Designing a minibinder against a DUF2190 family protein from Ignavibacteria

Target sequence: MKTEQPILITSIKAAADFSNSKNIFIGFDGNTCGNGVKALGVLNANTAQNEQTPVTTSGIALVLSGAAVSLGDKLQSNASGKAITFASGEANGYALDAATGADELIRVKLI

Starting binder sequence: ASYKKFKKKIVKKAYKVLIKLGLSKKLAKKVVKKAIKKKAFNELLRKAASSNNSIQYYRAFIQYVRNIAQDELDAA

Structure prediction before any mutation:
């Protein structure tokens, strides 16, 4: 069983409806983190728009993959806030688990 | 069973935190009532109740409650 190990969880106002979006990267504006954009952190719980939402900013977080990734890969956000292997822009962490495809929950060491 | 007792204790602590921060009793009760109804609040508390690393979830819960309080003050 994969277990998160947060160091710091903060609260930010959700800029969008995250009722089914737990474990995605969240931007500094409280919205879904964009493709290759630096994330504030990872959504720790499902949250309605305009409500305060918990975001893991440091430590090891559980993140949904956006595609297959390898153990140790440097990771960026895709357009849906999911972890994909780094190609360009900003890196948000390193994979502690491999994913065989999209929508797999992986541990990510946050940077 | 143990989650309900844990939740009761944390709700009491949250209320006291808000009073110490200077909120009126009326506003502090309003904020706590809002917080206990939110999915995110309950999910965070379940993690705190069941996690070996519970202090980080407790701190996150307090920050969450403080930010809800600030949202209520901003709306007033």
């Amino acid at each position: 069983m994969k277990t998160e190990q947060p160091i710091l969880i903060t609260s930010i106002k959700a800029a969008a409806d995250f009722s089914n979006s737990k474990n995605i990267f969240i931007g500094f504006d409280g919205n879904t983190c964009g493709n290759g954009v630096k994330a504030l952190g990872v959504l720790n719980a499902n949250t309605a728009q305009n409500e305060q939402t918990p975001v893991t900013t440091s430590g090891i977080a559980l993140v949904l993959s956006g595609a297959a990734v390898s153990l140790g890969d440097k990771l960026q956000s895709n357009a849906s806030g999911k972890a994909i292997t780094f190609a360009s822009g900003e890196a948000n962490g390193y994979a502690l688990d491999a994913a065989t495809g999209a929508d797999e929950l992986i541990r990510v060491k946050l940077i | 069973a143990s989650y309900k007792k844990f939740k009761k204790k944390i709700v009491k602590k949250a209320y006291k935190v808000l009073i110490k921060l200077g909120l009126s009793k009326k506003l502090a009760k309003k904020v706590v009532k809002k917080a206990i109804k939110k999915k995110a609040f309950n999910e965070l508390l379940r993690k705190a109740a069941s996690s070996n690393n519970s202090i980080q979830y407790y701190r996150a819960f307090i920050q969450y409650v403080r930010n809800i309080a600030q949202d209520e003050l901003d709306a007033a």

All structures and effects on binding described here come from computation, not from experiment.

1. The binder's A40, in helix 3, rests against target P54, and its Y64, in helix 4, lies against target Q52. What happens with A40D and Y64D together? Prediction: The pair is predicted to be deleterious, and the starting design stays. The variant cannot be placed reliably on the target, so its contacts are unknown. Burying carboxylates at these formerly uncharged sites may be costly, but either change could be responsible.

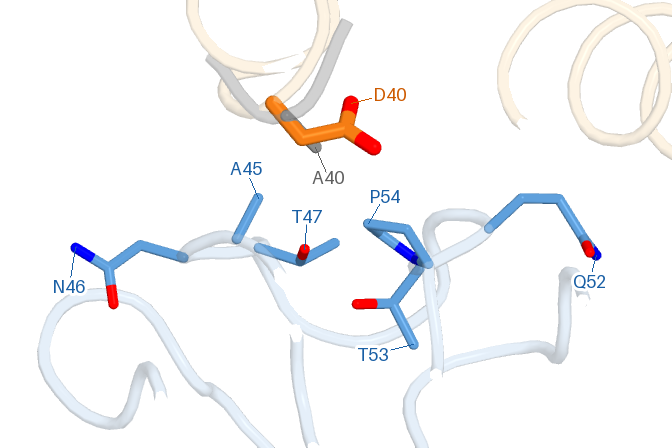
Binder change A40D, with the old side chain in gray, the new one in orange, and target residues including T47, Q52 and P54 in blue. The close-ups each come from a single predicted structure, whose polar contacts are dashed; a bond that most other predictions lack is treated as absent in the text.

2. In helix 3, binder E43 forms a salt bridge with target K22 and touches A45, while in helix 4, D71 hydrogen-bonds to target Q52. How do E43Q and D71P affect binding? Prediction: Predicted affinity decreases, and neither change is kept. No dependable bound arrangement emerges. Glutamine removes the charge that pairs with K22, while proline lacks a hydrogen-bonding side chain and tends to disrupt helices, so both are plausible causes.

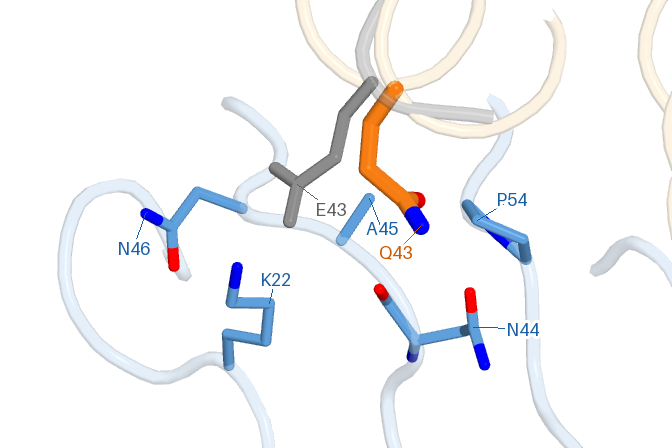
Binder change E43Q, overlaid on the earlier design's pose, near target K22, N44 and A45.

3. The ring of binder Y64 contacts only Q52 on the target. What does Y64M do on its own? Prediction: The variant is predicted to bind more tightly and becomes the best design so far. M64 reaches target S11, T53 and P54 as well as Q52, and binder A40 gains contact with target T47, although binder N67, I68 and D71 give up some interactions. A flexible, nonpolar chain probably settles against these target strands better than a rigid ring.

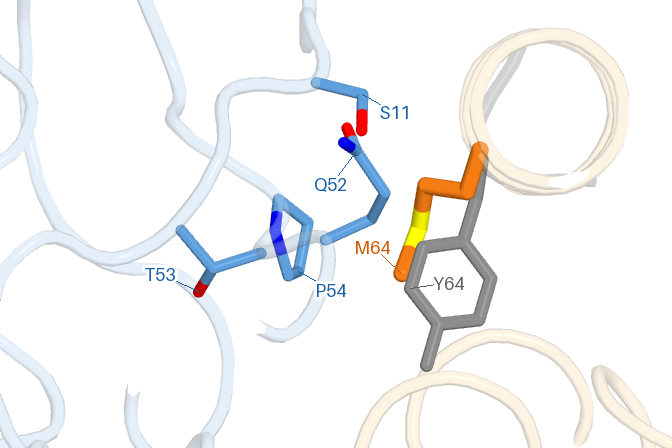
Binder change Y64M beside target S11, Q52, T53 and P54.

4. With M64 in place, binder N67 in helix 4 hydrogen-bonds to the backbone of target S11 and to the side chains of S11 and Q52. What follows from N67L? Prediction: Predicted affinity is lower, so N67 stays. Leucine still touches Q52 but makes none of these hydrogen bonds. Binder M64 also loses target S11, and binder D71 loses a salt bridge to target K13. Leucine probably offers too little in return for the polar contacts it removes.

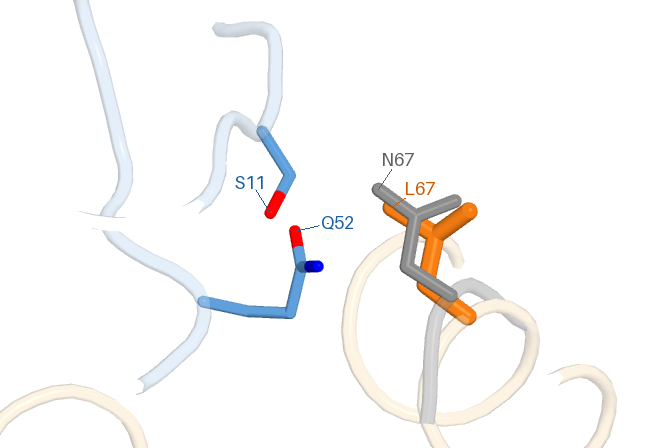
Binder change N67L with target S11 and Q52.

5. Binder M64 lies across target S11, Q52, T53 and P54, about a helical turn from N67 and its hydrogen bonds to S11 and Q52. How does M64H fare together with N67L? Prediction: The modelled interface deteriorates, and both changes are dropped. The binder's position is too uncertain for contacts to be assigned. Histidine may be too polar and rigid for this site, but N67L is unfavorable alone, so the histidine's share is unknown.

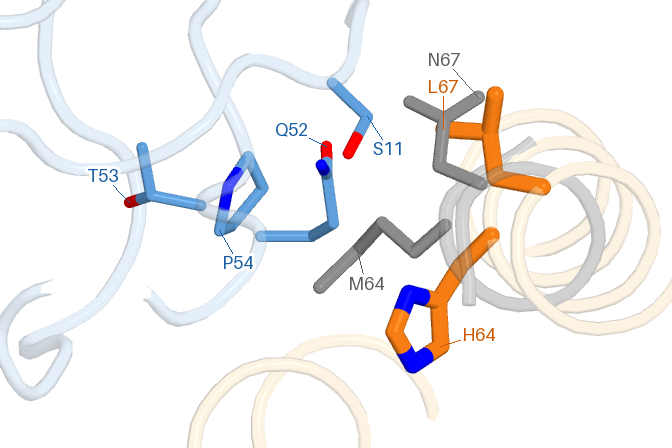
Binder changes M64H and N67L near target S11, Q52, T53 and P54.

6. What if M64L puts a branched side chain where the binder's methionine meets target S11, Q52, T53 and P54? Prediction: The change is predicted to be roughly neutral, and M64 is retained. Leucine touches only Q52 and T53, but binder A40 shifts from target T47 to P54, and binder N67 and I68 gain packing against target S11 and Q52, respectively. The site seems to accept another nonpolar chain of similar size, with neighbors perhaps making up for its shorter reach.

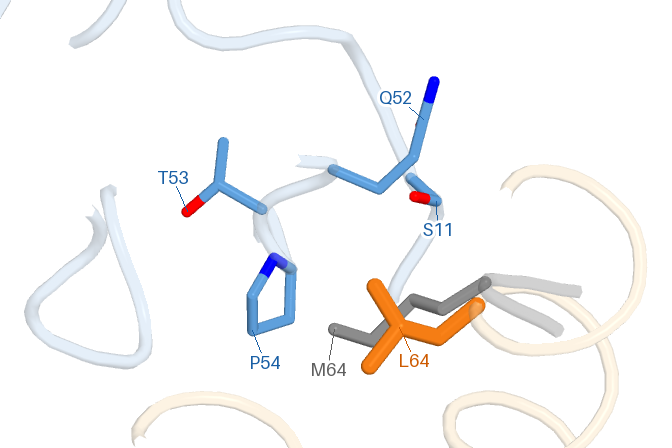
Binder change M64L alongside target S11, Q52, T53 and P54.

7. K38, in a binder loop, forms a salt bridge with target E51, whereas binder S54 in helix 4 has no lasting contact with the target. What is the effect of K38R with S54P? Prediction: Predicted affinity increases, and both changes carry forward. R38 keeps the salt bridge, and the new proline makes no stable target contact, so the contacts do not explain the gain. Arginine might pair better with E51, or proline might stiffen the binder locally, but the round cannot separate them.

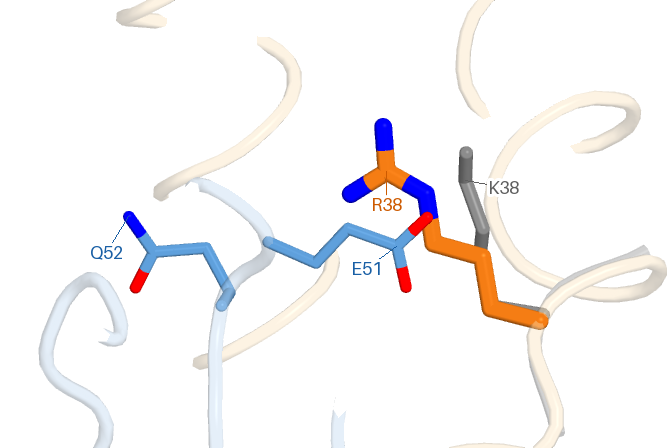
Binder change K38R with target E51 and Q52.

8. Neither F6, in the binder's helix 1, nor L23, in one of its loops, consistently touches the target. What comes of F6I and L23I? Prediction: Together they are predicted to be beneficial, and both join the best design so far. Neither isoleucine engages the target, though binder I68 regains contact with target Q52. The effect may be indirect, through the binder's own packing, and cannot be assigned to either change.

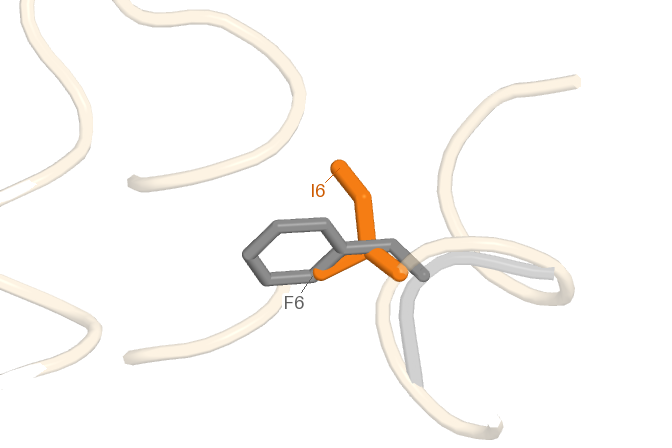
Binder change F6I, with no target residue near enough to be drawn.

9. Binder I68, in helix 4, now sits against target Q52. How does the design respond to I68L? Prediction: Predicted affinity is higher, and L68 is adopted. Leucine only grazes Q52, while binder A40 picks up target T47 and binder E43 loses its packing against target K22. These contacts offer no clear explanation. Leucine's greater preference for helices, or a small shift in how the binder sits, may contribute.

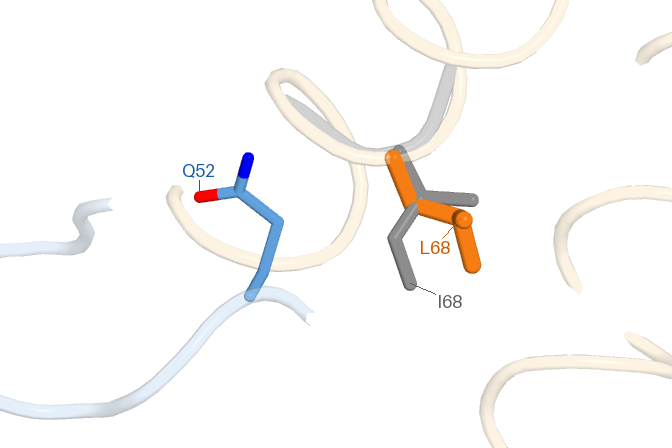
Binder change I68L next to target Q52.

10. Binder L68 makes only glancing contact with target Q52. What does the larger side chain of L68Y bring? Prediction: This variant is predicted to bind more weakly, so L68 remains. Tyrosine lies against Q52 and hydrogen-bonds to its backbone, and binder Q56 and Q63 gain contacts with target P6 and S11, respectively. However, binder M64 loses target T53 and P54. The bulky ring may shift helix 4, sacrificing packing that is worth more than the added contacts.

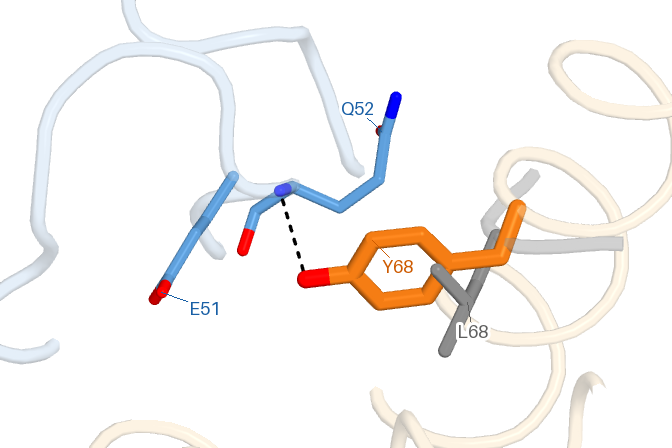
Binder change L68Y near target E51 and Q52.

11. In the best design so far, binder M64 contacts target S11, T53 and P54. What happens when M64Q introduces a polar chain of similar length? Prediction: The change is predicted to be deleterious and is set aside. Glutamine keeps S11 and P54 and adds a hydrogen bond to the backbone of target Q52, but loses T53. That bond probably fails to repay the cost of stripping water from an amide and giving up nonpolar packing.

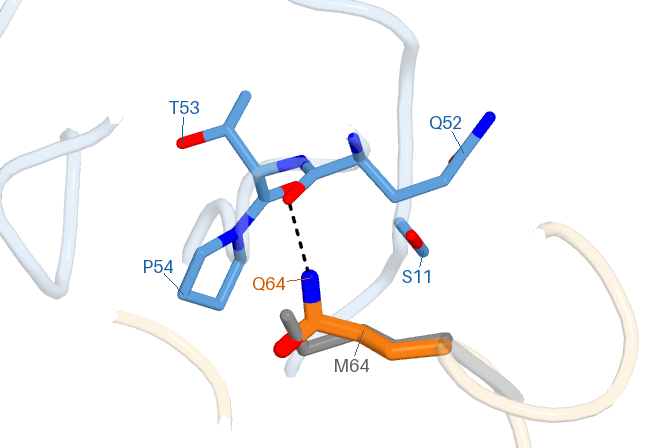
Binder change M64Q among target S11, Q52, T53 and P54.

12. On helix 4, binder Q56 touches target I7, and binder N67 hydrogen-bonds to target Q52 and the S11 backbone. Where do Q56V and N67Y leave the design? Prediction: Predicted affinity is about the same, and neither change is taken up. Valine contacts target P6, I7 and I9, while tyrosine rests on S11 and Q52 without the hydrogen bonds. Added packing at either site may offset the lost polar interactions.

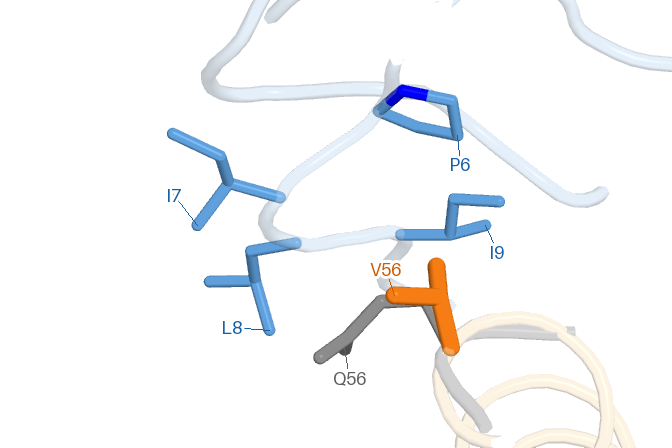
Binder change Q56V beside target P6, I7, L8 and I9.

13. Binder R38 pairs with the charge of target E51, and binder Y57, in helix 4, hydrogen-bonds to target E4 while covering P6 and I9. What results from R38Q with Y57Q? Prediction: Predicted affinity decreases sharply, and the pair is discarded. Q38 touches E51 without a salt bridge, and Q57 scarcely reaches E4, P6 or I9. New hydrogen bonds from binder E43 and Q56 to the target backbone do not compensate. Losing the ring over a nonpolar patch is a likely cause, though the lost charge may also matter.

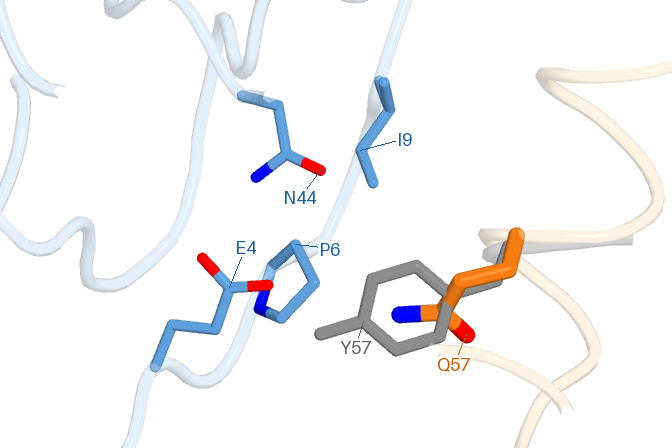
Binder change Y57Q with target E4, P6, I9 and N44.

14. Binder M64 still lies against target S11, T53 and P54. How does M64Y, which restores the starting residue, behave in the present design? Prediction: The variant is predicted to bind far more weakly, so methionine stays. Tyrosine again touches only target Q52, although binder A40 moves from target T47 to P54 and binder N67 gains packing against S11. As round 3 suggests, the ring seems unable to fit the surface that methionine covers.

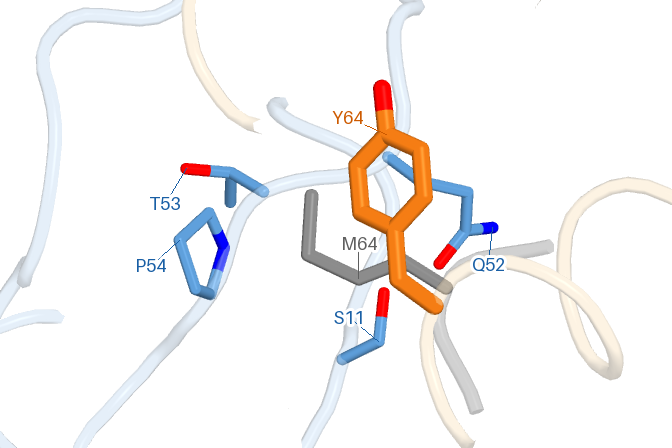
Binder change M64Y near target S11, Q52, T53 and P54.

15. Binder A40 touches target T47, and binder M64 spans target S11, T53 and P54. What do A40G and M64R do together? Prediction: The modelled interface deteriorates greatly, and the best design so far is unchanged. No trustworthy placement of the binder is found. Glycine removes a methyl group and may loosen helix 3, while arginine brings charge to a site that seems to prefer nonpolar chains. Their separate effects are unknown.

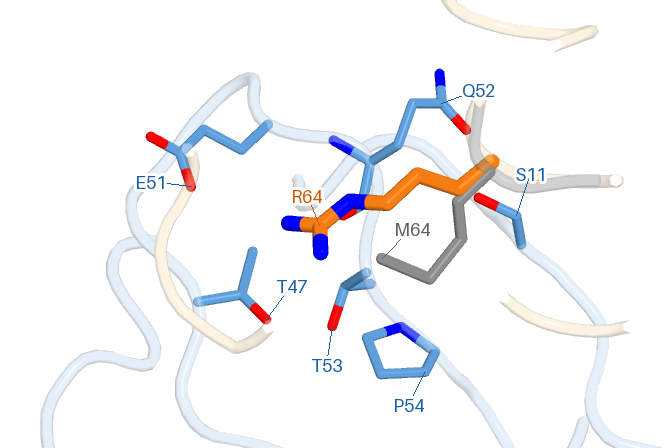
Binder change M64R with target residues including S11, E51, T53 and P54.

16. Binder R38 makes its salt bridge with target E51, and binder Q56 leans on target I7. What is the outcome of R38V with Q56V? Prediction: The combination is predicted to be about neutral and is not carried forward. V38 loses E51 and just brushes target Q52, while V56 again contacts target P6, I7 and I9. Binder F41 takes over target S11 and T53 from M64. The new packing may balance the lost salt bridge, or that bridge may contribute little.

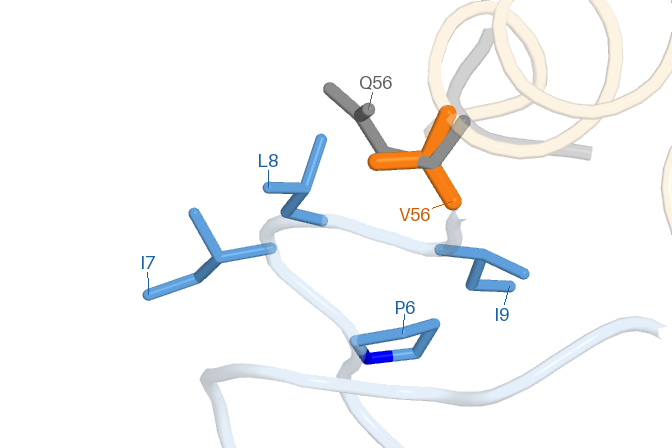
Binder change Q56V shown with target P6, I7, L8 and I9.

The best design overall comes from round 9 and carries F6I, L23I, K38R, S54P, Y64M and I68L. Its predicted affinity is much higher than that of the starting design, and its interface is modelled with confidence.

Final binder sequence: ASYKKIKKKIVKKAYKVLIKLGISKKLAKKVVKKAIKRKAFNELLRKAASSNNPIQYYRAFIQMVRNLAQDELDAA

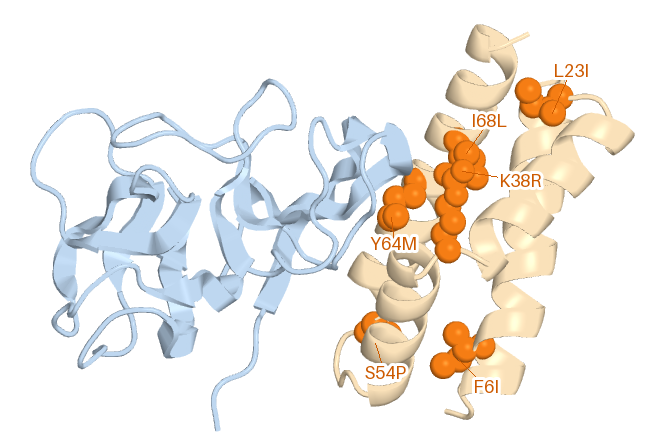
The whole final complex, with the target in pale blue, the binder in pale orange, and side chains that differ from the start as orange spheres.

The predictions favor a binder that lays helix 4 against the target's strands, with support from helix 3. The clearest preference is at binder position 64, facing target S11, T53 and P54. Methionine suits it, leucine does about as well, and tyrosine and glutamine do worse. The target's nonpolar P6, I7 and I9 are covered by binder Q56, Y57 and A60. An aromatic ring that also hydrogen-bonds to target E4 appears valuable at 57, though the evidence comes from a paired change.

Polar contacts surround this packing. Binder N67 hydrogen-bonds to target S11 and Q52 and is favored over leucine, while tyrosine there is tolerated alongside Q56V. Binder R38, E43, K47 and D71 form salt bridges with target E51, K22, E4 and K13, respectively. None of these binder residues is changed alone, and the bridge at 38 can be lost at little predicted cost when Q56V is present. At binder position 68, a lightly touching leucine is favored over isoleucine or tyrosine, so more contact does not always mean higher predicted affinity.

The predictions argue against tyrosine at binder positions 64 and 68, glutamine at 64 and leucine at 67. More tentatively, because these changes come only in pairs, they also disfavor histidine or a charge at 64, aspartate or glycine in place of the small A40, and E43Q combined with D71P.